A glutamine projected from a helix at the site examined here, flanked in sequence by threonines and lying near a proline, a phenylalanine and several acidic residues. The site belonged to 4a-hydroxytetrahydrobiopterin dehydratase from Bacteroidota, and the binder was an antibody Fv with heavy (HC) and light (LC) variable domains.

Target sequence: MTNWKTTNQSLEKTFEFHTFEEAMQFMQDATPFITQTDHHPTWSNTYNRVHVIITTHDAGNQVTEKDHTLANFLDELFNR

Starting design: VH: QVQLQESGPGLVKPSETLSLTCTVSGFSLSDYKWHWVRQAPGKGLEWLGVIDKKGNTEYNTPFTSRLTISVDTSKNQFSLKLSSVTAADTAVYYCARNYLSARDHWGQGTLVTVSS VL: EIVLTQSPDFQSVTPKEKVTITCRASQSVLRLLHWYQQKPDQSPKLLIKHVSTLESGIPSRFSGSGSGTDFTLTINSLEAEDAATYYCQQNYKYPDTFGQGTKLEIK

Predicted complex (target, then binder):
Amino acid sequence: MTNWKTTNQSLEKTFEFHTFEEAMQFMQDATPFITQTDHHPTWSNTYNRVHVIITTHDAGNQVTEKDHTLANFLDELFNR
Amino acid sequence: QVQLQESGPGLVKPSETLSLTCTVSGFSLSDYKWHWVRQAPGKGLEWLGVIDKKGNTEYNTPFTSRLTISVDTSKNQFSLKLSSVTAADTAVYYCARNYLSARDHWGQGTLVTVSS
Amino acid sequence: EIVLTQSPDFQSVTPKEKVTITCRASQSVLRLLHWYQQKPDQSPKLLIKHVSTLESGIPSRFSGSGSGTDFTLTINSLEAEDAATYYCQQNYKYPDTFGQGTKLEIK
Repeated sequence: MTNWKTTNQSLEKTFEFHTFEEAMQFMQDATPFITQTDHHPTWSNTYNRVHVIITTHDAGNQVTEKDHTLANFLDELFNR
Repeated sequence: QVQLQESGPGLVKPSETLSLTCTVSGFSLSDYKWHWVRQAPGKGLEWLGVIDKKGNTEYNTPFTSRLTISVDTSKNQFSLKLSSVTAADTAVYYCARNYLSARDHWGQGTLVTVSS
Repeated sequence: EIVLTQSPDFQSVTPKEKVTITCRASQSVLRLLHWYQQKPDQSPKLLIKHVSTLESGIPSRFSGSGSGTDFTLTINSLEAEDAATYYCQQNYKYPDTFGQGTKLEIK
């Protein structure tokens, strides 16, 4: 995990792309992994940026293995 | 400690319905997805299907007309029914927990023999 | 359906050897590929999830690598207790599929 803001309660990172289309493609390409692992981020897109917050709500809004798994995948997807 | 235990008849006659139950202890059924996997004697693992906490299912293609997976949250159990069985359905049947897309806990397995 | 093809089907190995088992997917499974060990008359046991993440309690001599369609399970310095059948499995796209298995026996 690289450049994630880490607290007791969440992992947070903004990914920046060259275009809106690249930002949207990143979110679409992440979908199969998110769906199959059944762990969803809170995220938003503003033009060429995707802002991501990951927490485990069922654990009282704290960081678990589920959060680290998704964060690591998003980093790998971004750096492909 | 999560424990999964398959139960049901070990012998089923051809053309009848194979019925199994997986009893889960240590965790709530509603926190995970749950799978059935089988293994014919001397063969590899074959995925049968999955169920989520809302009762939504996905079945392996050959079984879509014969397989029903269901959940009973009040008993913390989920079940498998496979209709119109033949000798080809003779196998060890496993239930398993879904965790981050992998099967991290498995039951002991139960052998079901289809024979007259 | 995504087909997983393992190699070899069977290998007779000497203790302390390095063992490599491969799994090839018919299409990309991203990182949704997992490895299981099954000893005779036992349930499968998860060894490695997401290509390379070792499950708690699994000895560090086990490792996984690969990407896209080509994946490898490595046992560095085989122990006698590692005699088992090994399966890869994908959960990227239903139906879930397993490789056909690789049986390791001790010489």

Every structure and binding effect described below was a computational prediction rather than a measurement. Numbering ran sequentially along each chain, following no antibody scheme, and each step was compared with the best design so far, termed the reference.

The first step, LC R31N, replaced a CDR-L1 arginine that lay against target E76 and formed a salt bridge with it. The variant's predicted affinity sank below that of the reference. No reliable pose emerged, but a short, neutral asparagine would presumably have supplied neither the reach nor the charge to pair with the glutamate.

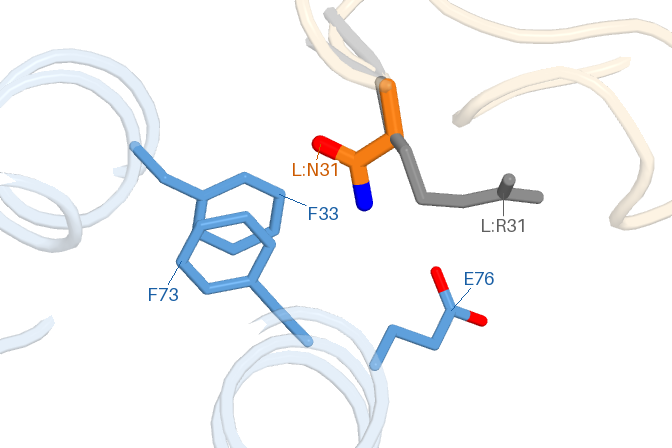
LC R31N is overlaid on the earlier pose near target F33, F73 and E76, with the old side chain gray, the new one orange and target residues blue. Dashes in these pictures mark polar contacts in a single prediction; some don't hold up in repeat predictions, and the text doesn't count them.

HC K33R+N98Q altered a CDR-H1 lysine that grazed target T35 and D38 and a CDR-H3 asparagine that scarcely reached the helical glutamine, target Q36. Given this pair, binding was expected to improve, and the variant became the reference. HC R33 formed a salt bridge with target D38 and hydrogen bonds to Q36 and the T35 backbone, while HC Q98 bonded to both the backbone and side chain of target Q36. Nearby, HC S101 and LC N91 gained hydrogen bonds to that glutamine, although LC Y92 lost one. The longer side chains plausibly brought polar groups within bonding distance, but neither substitution could be credited alone.

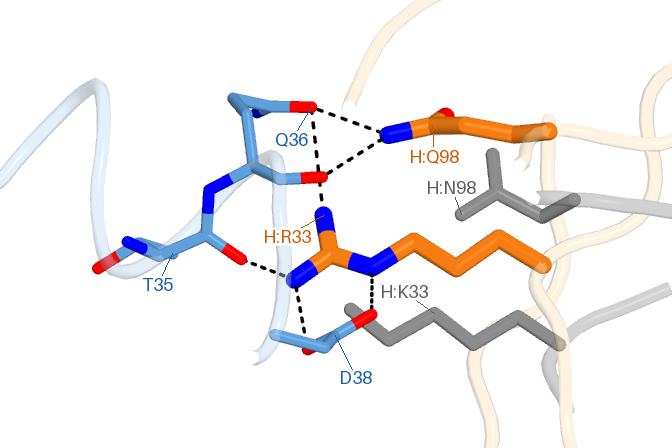
HC K33R+N98Q is shown with target T35, Q36 and D38.

HC S101A removed the hydroxyl from a CDR-H3 serine that rested on target Q36 and shared a backbone-to-backbone hydrogen bond with it. Carrying alanine, the modelled complex appeared more stable, and the substitution was kept. Both contacts persisted, so they did not explain the gain; possibly the hydroxyl had been shedding water without finding a compensating partner.

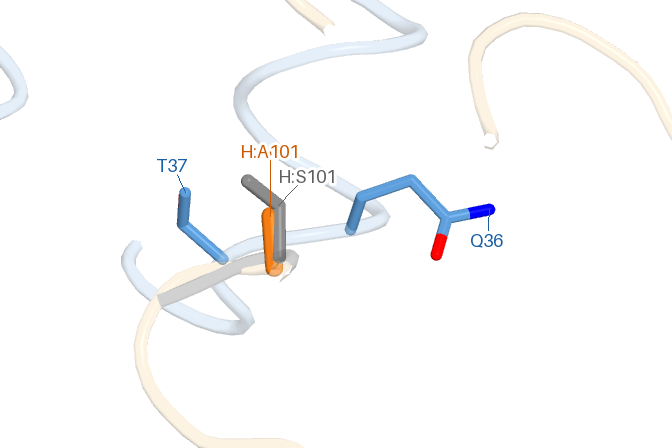
HC S101A appears beside target Q36 and T37.

LC H50F exchanged a CDR-L2 histidine lying against target F33 for a nonpolar ring. Computed affinity fell below that of the reference. The phenylalanine touched target T37 and T69 as well as F33, so lost packing was not the evident cause. A polar ring may have been better suited to the neighbourhood of two threonines.

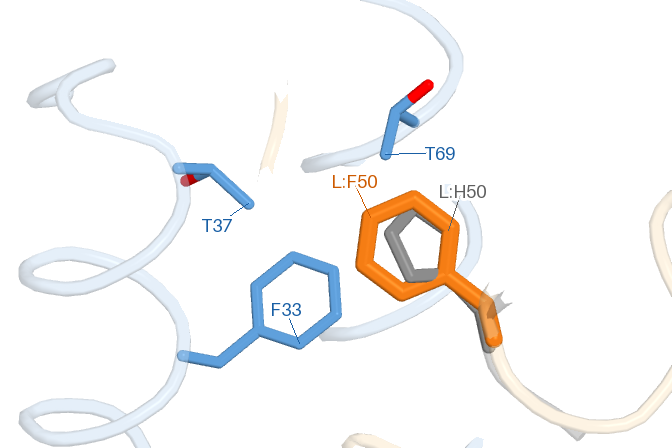
LC H50F is drawn with target F33, T37 and T69.

HC K53D+L100I reversed the charge of a CDR-H2 lysine with no persistent target contact and reshaped a CDR-H3 leucine seated on target E65, K66 and T69. Binding was expected to be greatly diminished. Isoleucine kept those partners and added target T37, but HC R33 lost its salt bridge, and HC Q98 and A101 each lost a hydrogen bond to target Q36. HC D31 also approached the like-charged target D58. Disruption of the polar network was the likely cost, though either substitution might have caused it.

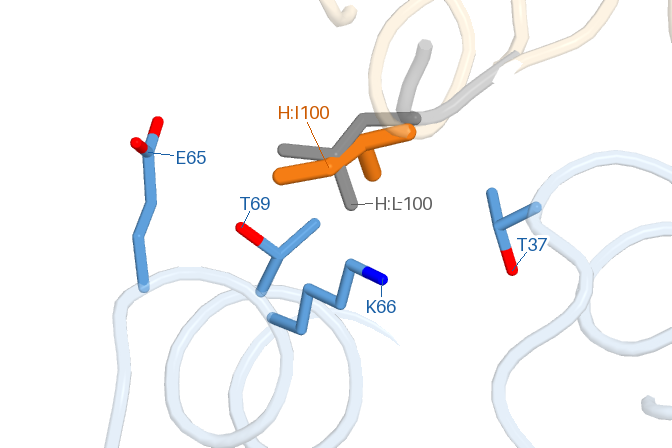
HC L100I is shown among target T37, E65, K66 and T69.

LC H50V put a small, branched side chain in place of the histidine against target F33. The predicted complex appeared less stable than the reference. Valine still met target F33, and LC Y94 gained a hydrogen bond to target Q36, leaving no obvious explanation in the contacts. Since both nonpolar replacements fared worse, histidine's polarity or particular shape may have mattered.

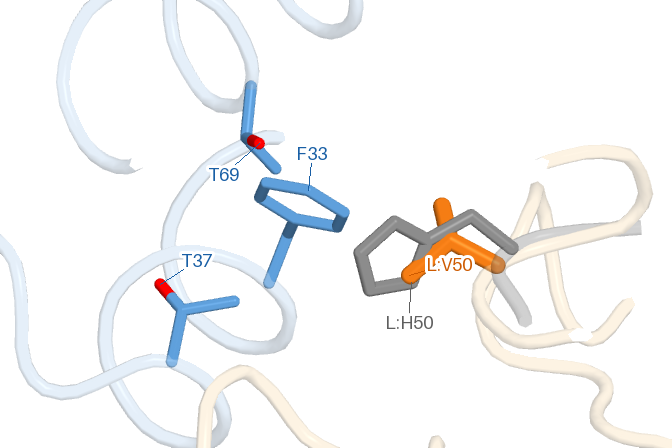
LC H50V appears with target F33, T37 and T69.

HC A101G deleted the methyl group of the alanine that leaned on target Q36 and bonded to its backbone. The variant's modelled affinity dropped below that of the reference. The hydrogen bond survived, but the packing disappeared, as did a contact between LC R31 and target F73. Alanine probably offered a useful compromise, filling space and restraining the loop better than glycine without serine's polar group.

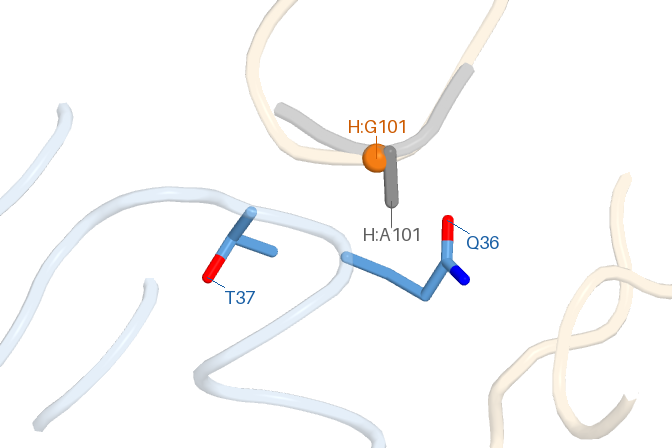
HC A101G is drawn beside target Q36 and T37.

LC K49D+Y92F changed a framework lysine salt-bridged to target E65 and a CDR-L3 tyrosine resting on target P32. Given both substitutions, much weaker binding was expected. The variant could not be placed on the target with confidence. An aspartate facing a glutamate would turn attraction into repulsion, making it a likelier cause than the missing tyrosine hydroxyl, although the two were not separated.

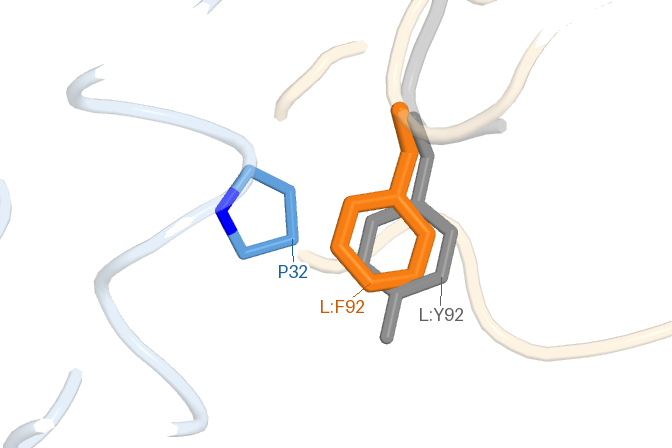
LC Y92F is superimposed on the earlier pose beside target P32.

LC L32V shortened a CDR-L1 leucine that spanned target P32, F33 and Q36. With valine, the computed complex appeared far less stable. Of those three contacts only F33 remained, and new packing between LC L30 and target D29 evidently did not compensate. Valine, one carbon smaller and branched closer to the backbone, seemed unable to cover this face of the helix.

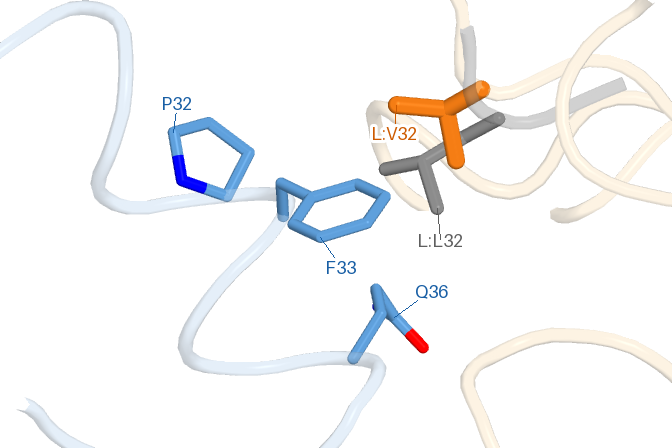
LC L32V is shown against target P32, F33 and Q36.

LC Y94K replaced a CDR-L3 tyrosine that only brushed target Q36. Predicted affinity fell far below that of the reference. Lysine made the same marginal contact, so the direct interactions did not account for the loss, although HC D31 again neared target D58. The aromatic ring may have supported the surrounding loops, or a positive charge may have been poorly accommodated.

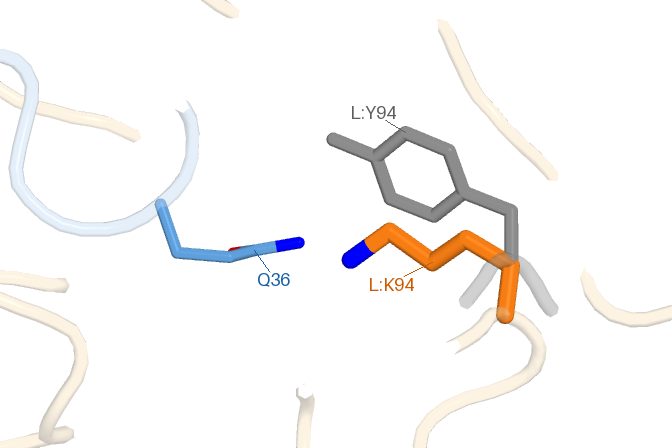
LC Y94K appears next to target Q36.

LC L32F+Y94R enlarged the leucine lying across target P32, F33 and Q36 and put arginine in place of the tyrosine at the edge of Q36. Binding was expected to suffer severely. No dependable pose was obtained; crowding by the phenylalanine and loss of the tyrosine ring were both plausible causes, which this step could not distinguish.

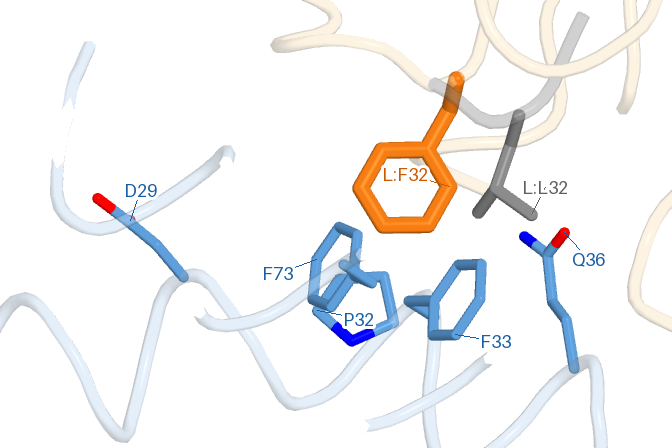
LC L32F is drawn with target D29, P32, F33, Q36 and F73.

LC L32N exchanged the same leucine, with its contacts to target P32, F33 and Q36, for a polar residue of similar shape. Carrying asparagine, the modelled complex appeared much less stable than the reference. Its geometry remained uncertain, but an amide would be a poor partner for the nonpolar proline and phenylalanine rings.

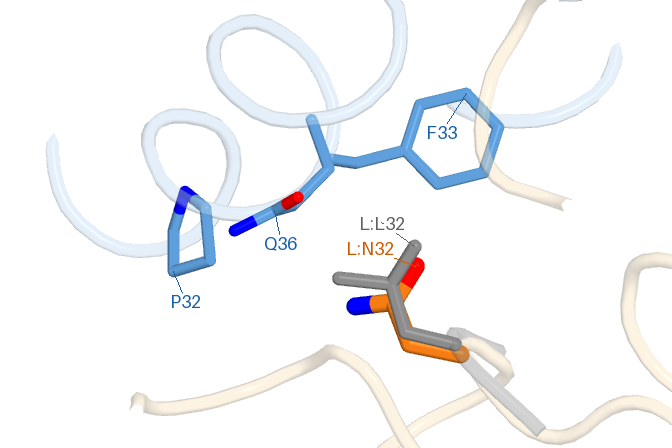
LC L32N is overlaid on the earlier pose with target P32, F33 and Q36.

LC Y94R, made alone, replaced the tyrosine that skimmed target Q36. The variant's computed affinity was lower than that of the reference. The antibody adopted a different pose, with the arginine against target R80. Together with the lysine result, this suggested that tyrosine suited the original arrangement better than a flexible cation. The loss was smaller than for LC L32F+Y94R, implying that the phenylalanine had added to that pair's cost.

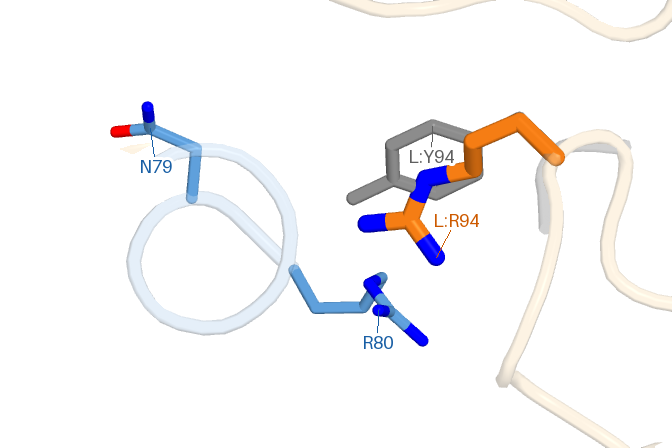
LC Y94R is shown near target N79 and R80, with the old binder laid onto the new pose.

LC L30S placed a small polar residue where a CDR-L1 leucine had made only glancing contact with target D29. Given serine, binding was expected to strengthen, and this variant became the reference. The serine merely grazed target F73, so the contacts offered little explanation. A hydrophilic side chain may have suited a peripheral position where leucine found little to bury itself against.

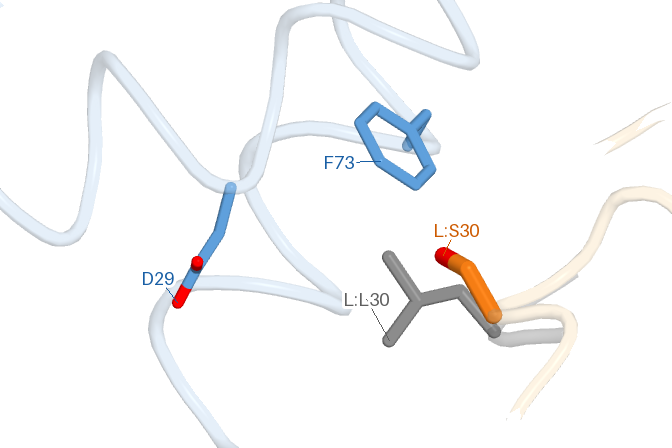
LC L30S appears with target D29 and F73.

LC L32Y introduced a phenolic ring in place of the leucine covering target P32, F33 and Q36. The predicted complex appeared far less stable than the new reference. No pose could be assigned confidently, but tyrosine was probably too bulky for the space that leucine occupied.

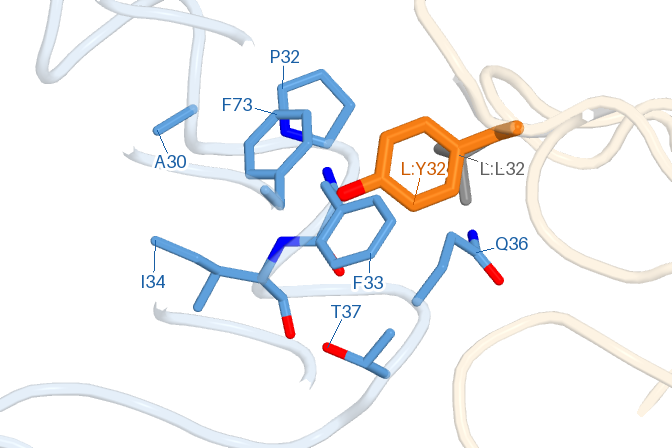
LC L32Y is superimposed on the earlier pose among target residues including P32, F33, Q36 and F73.

HC A101S + LC L32F changed two residues lying against target Q36, the alanine also bonding to its backbone and the leucine also touching target P32 and F33. Modelled affinity sank far below that of the reference, and the pose was unresolved. The shares of the loss were unknown, though serine had already fared worse than alanine, and every variant with an aromatic residue at LC position 32 had done poorly.

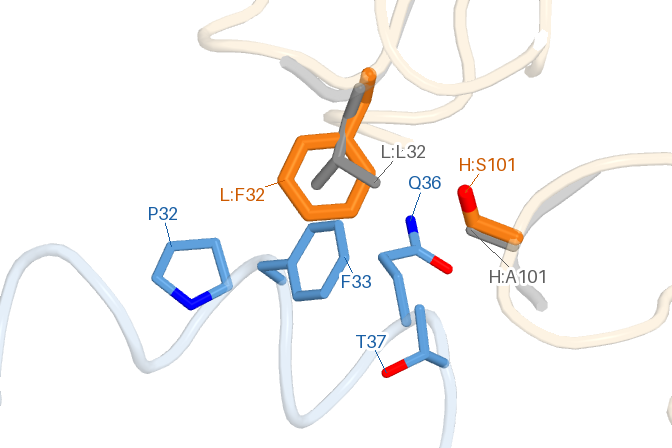
HC A101S + LC L32F is drawn with target P32, F33, Q36 and T37.

The best design of the series thus carried HC K33R+N98Q+S101A and LC L30S. Its predicted binding was far better than that of the starting design, and its interface was modelled with moderate confidence.

Final design: VH: QVQLQESGPGLVKPSETLSLTCTVSGFSLSDYRWHWVRQAPGKGLEWLGVIDKKGNTEYNTPFTSRLTISVDTSKNQFSLKLSSVTAADTAVYYCARQYLAARDHWGQGTLVTVSS VL: EIVLTQSPDFQSVTPKEKVTITCRASQSVSRLLHWYQQKPDQSPKLLIKHVSTLESGIPSRFSGSGSGTDFTLTINSLEAEDAATYYCQQNYKYPDTFGQGTKLEIK

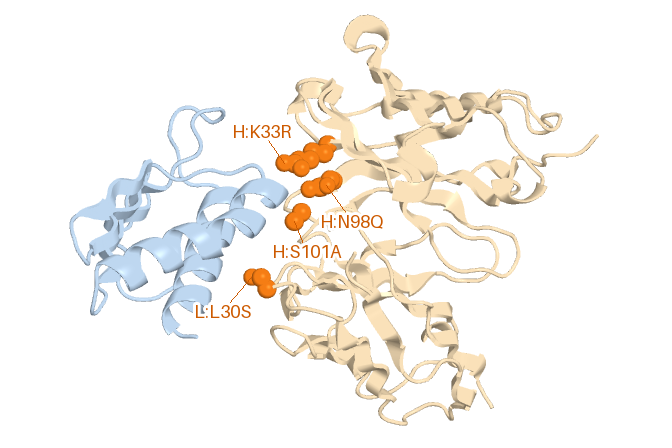
The whole final complex is shown with the target pale blue, the binder pale orange and the side chains differing from the start as orange spheres.

Overall, the predictions favored a binder that surrounded target Q36 with hydrogen bonds, from HC Q98, the HC A101 backbone and LC N91. Around this centre they favored positive side chains facing acidic ones: HC R33 with target D38, LC R31 with target E76, and LC K49 with target E65. Packing called for a close fit, above all from leucine at LC 32 across target P32, F33 and Q36, supported by histidine at LC 50 and alanine at HC 101. HC L100 and LC Y92 supplied further packing, though neither was varied alone. At the margins, serine was preferred to leucine at LC 30, and tyrosine to either cation at LC 94. The predictions argued against shorter, polar or aromatic residues at LC 32, nonpolar replacements at LC 50, glycine or serine at HC 101, and changes that sacrificed the salt bridges or the hydrogen bonds around target Q36.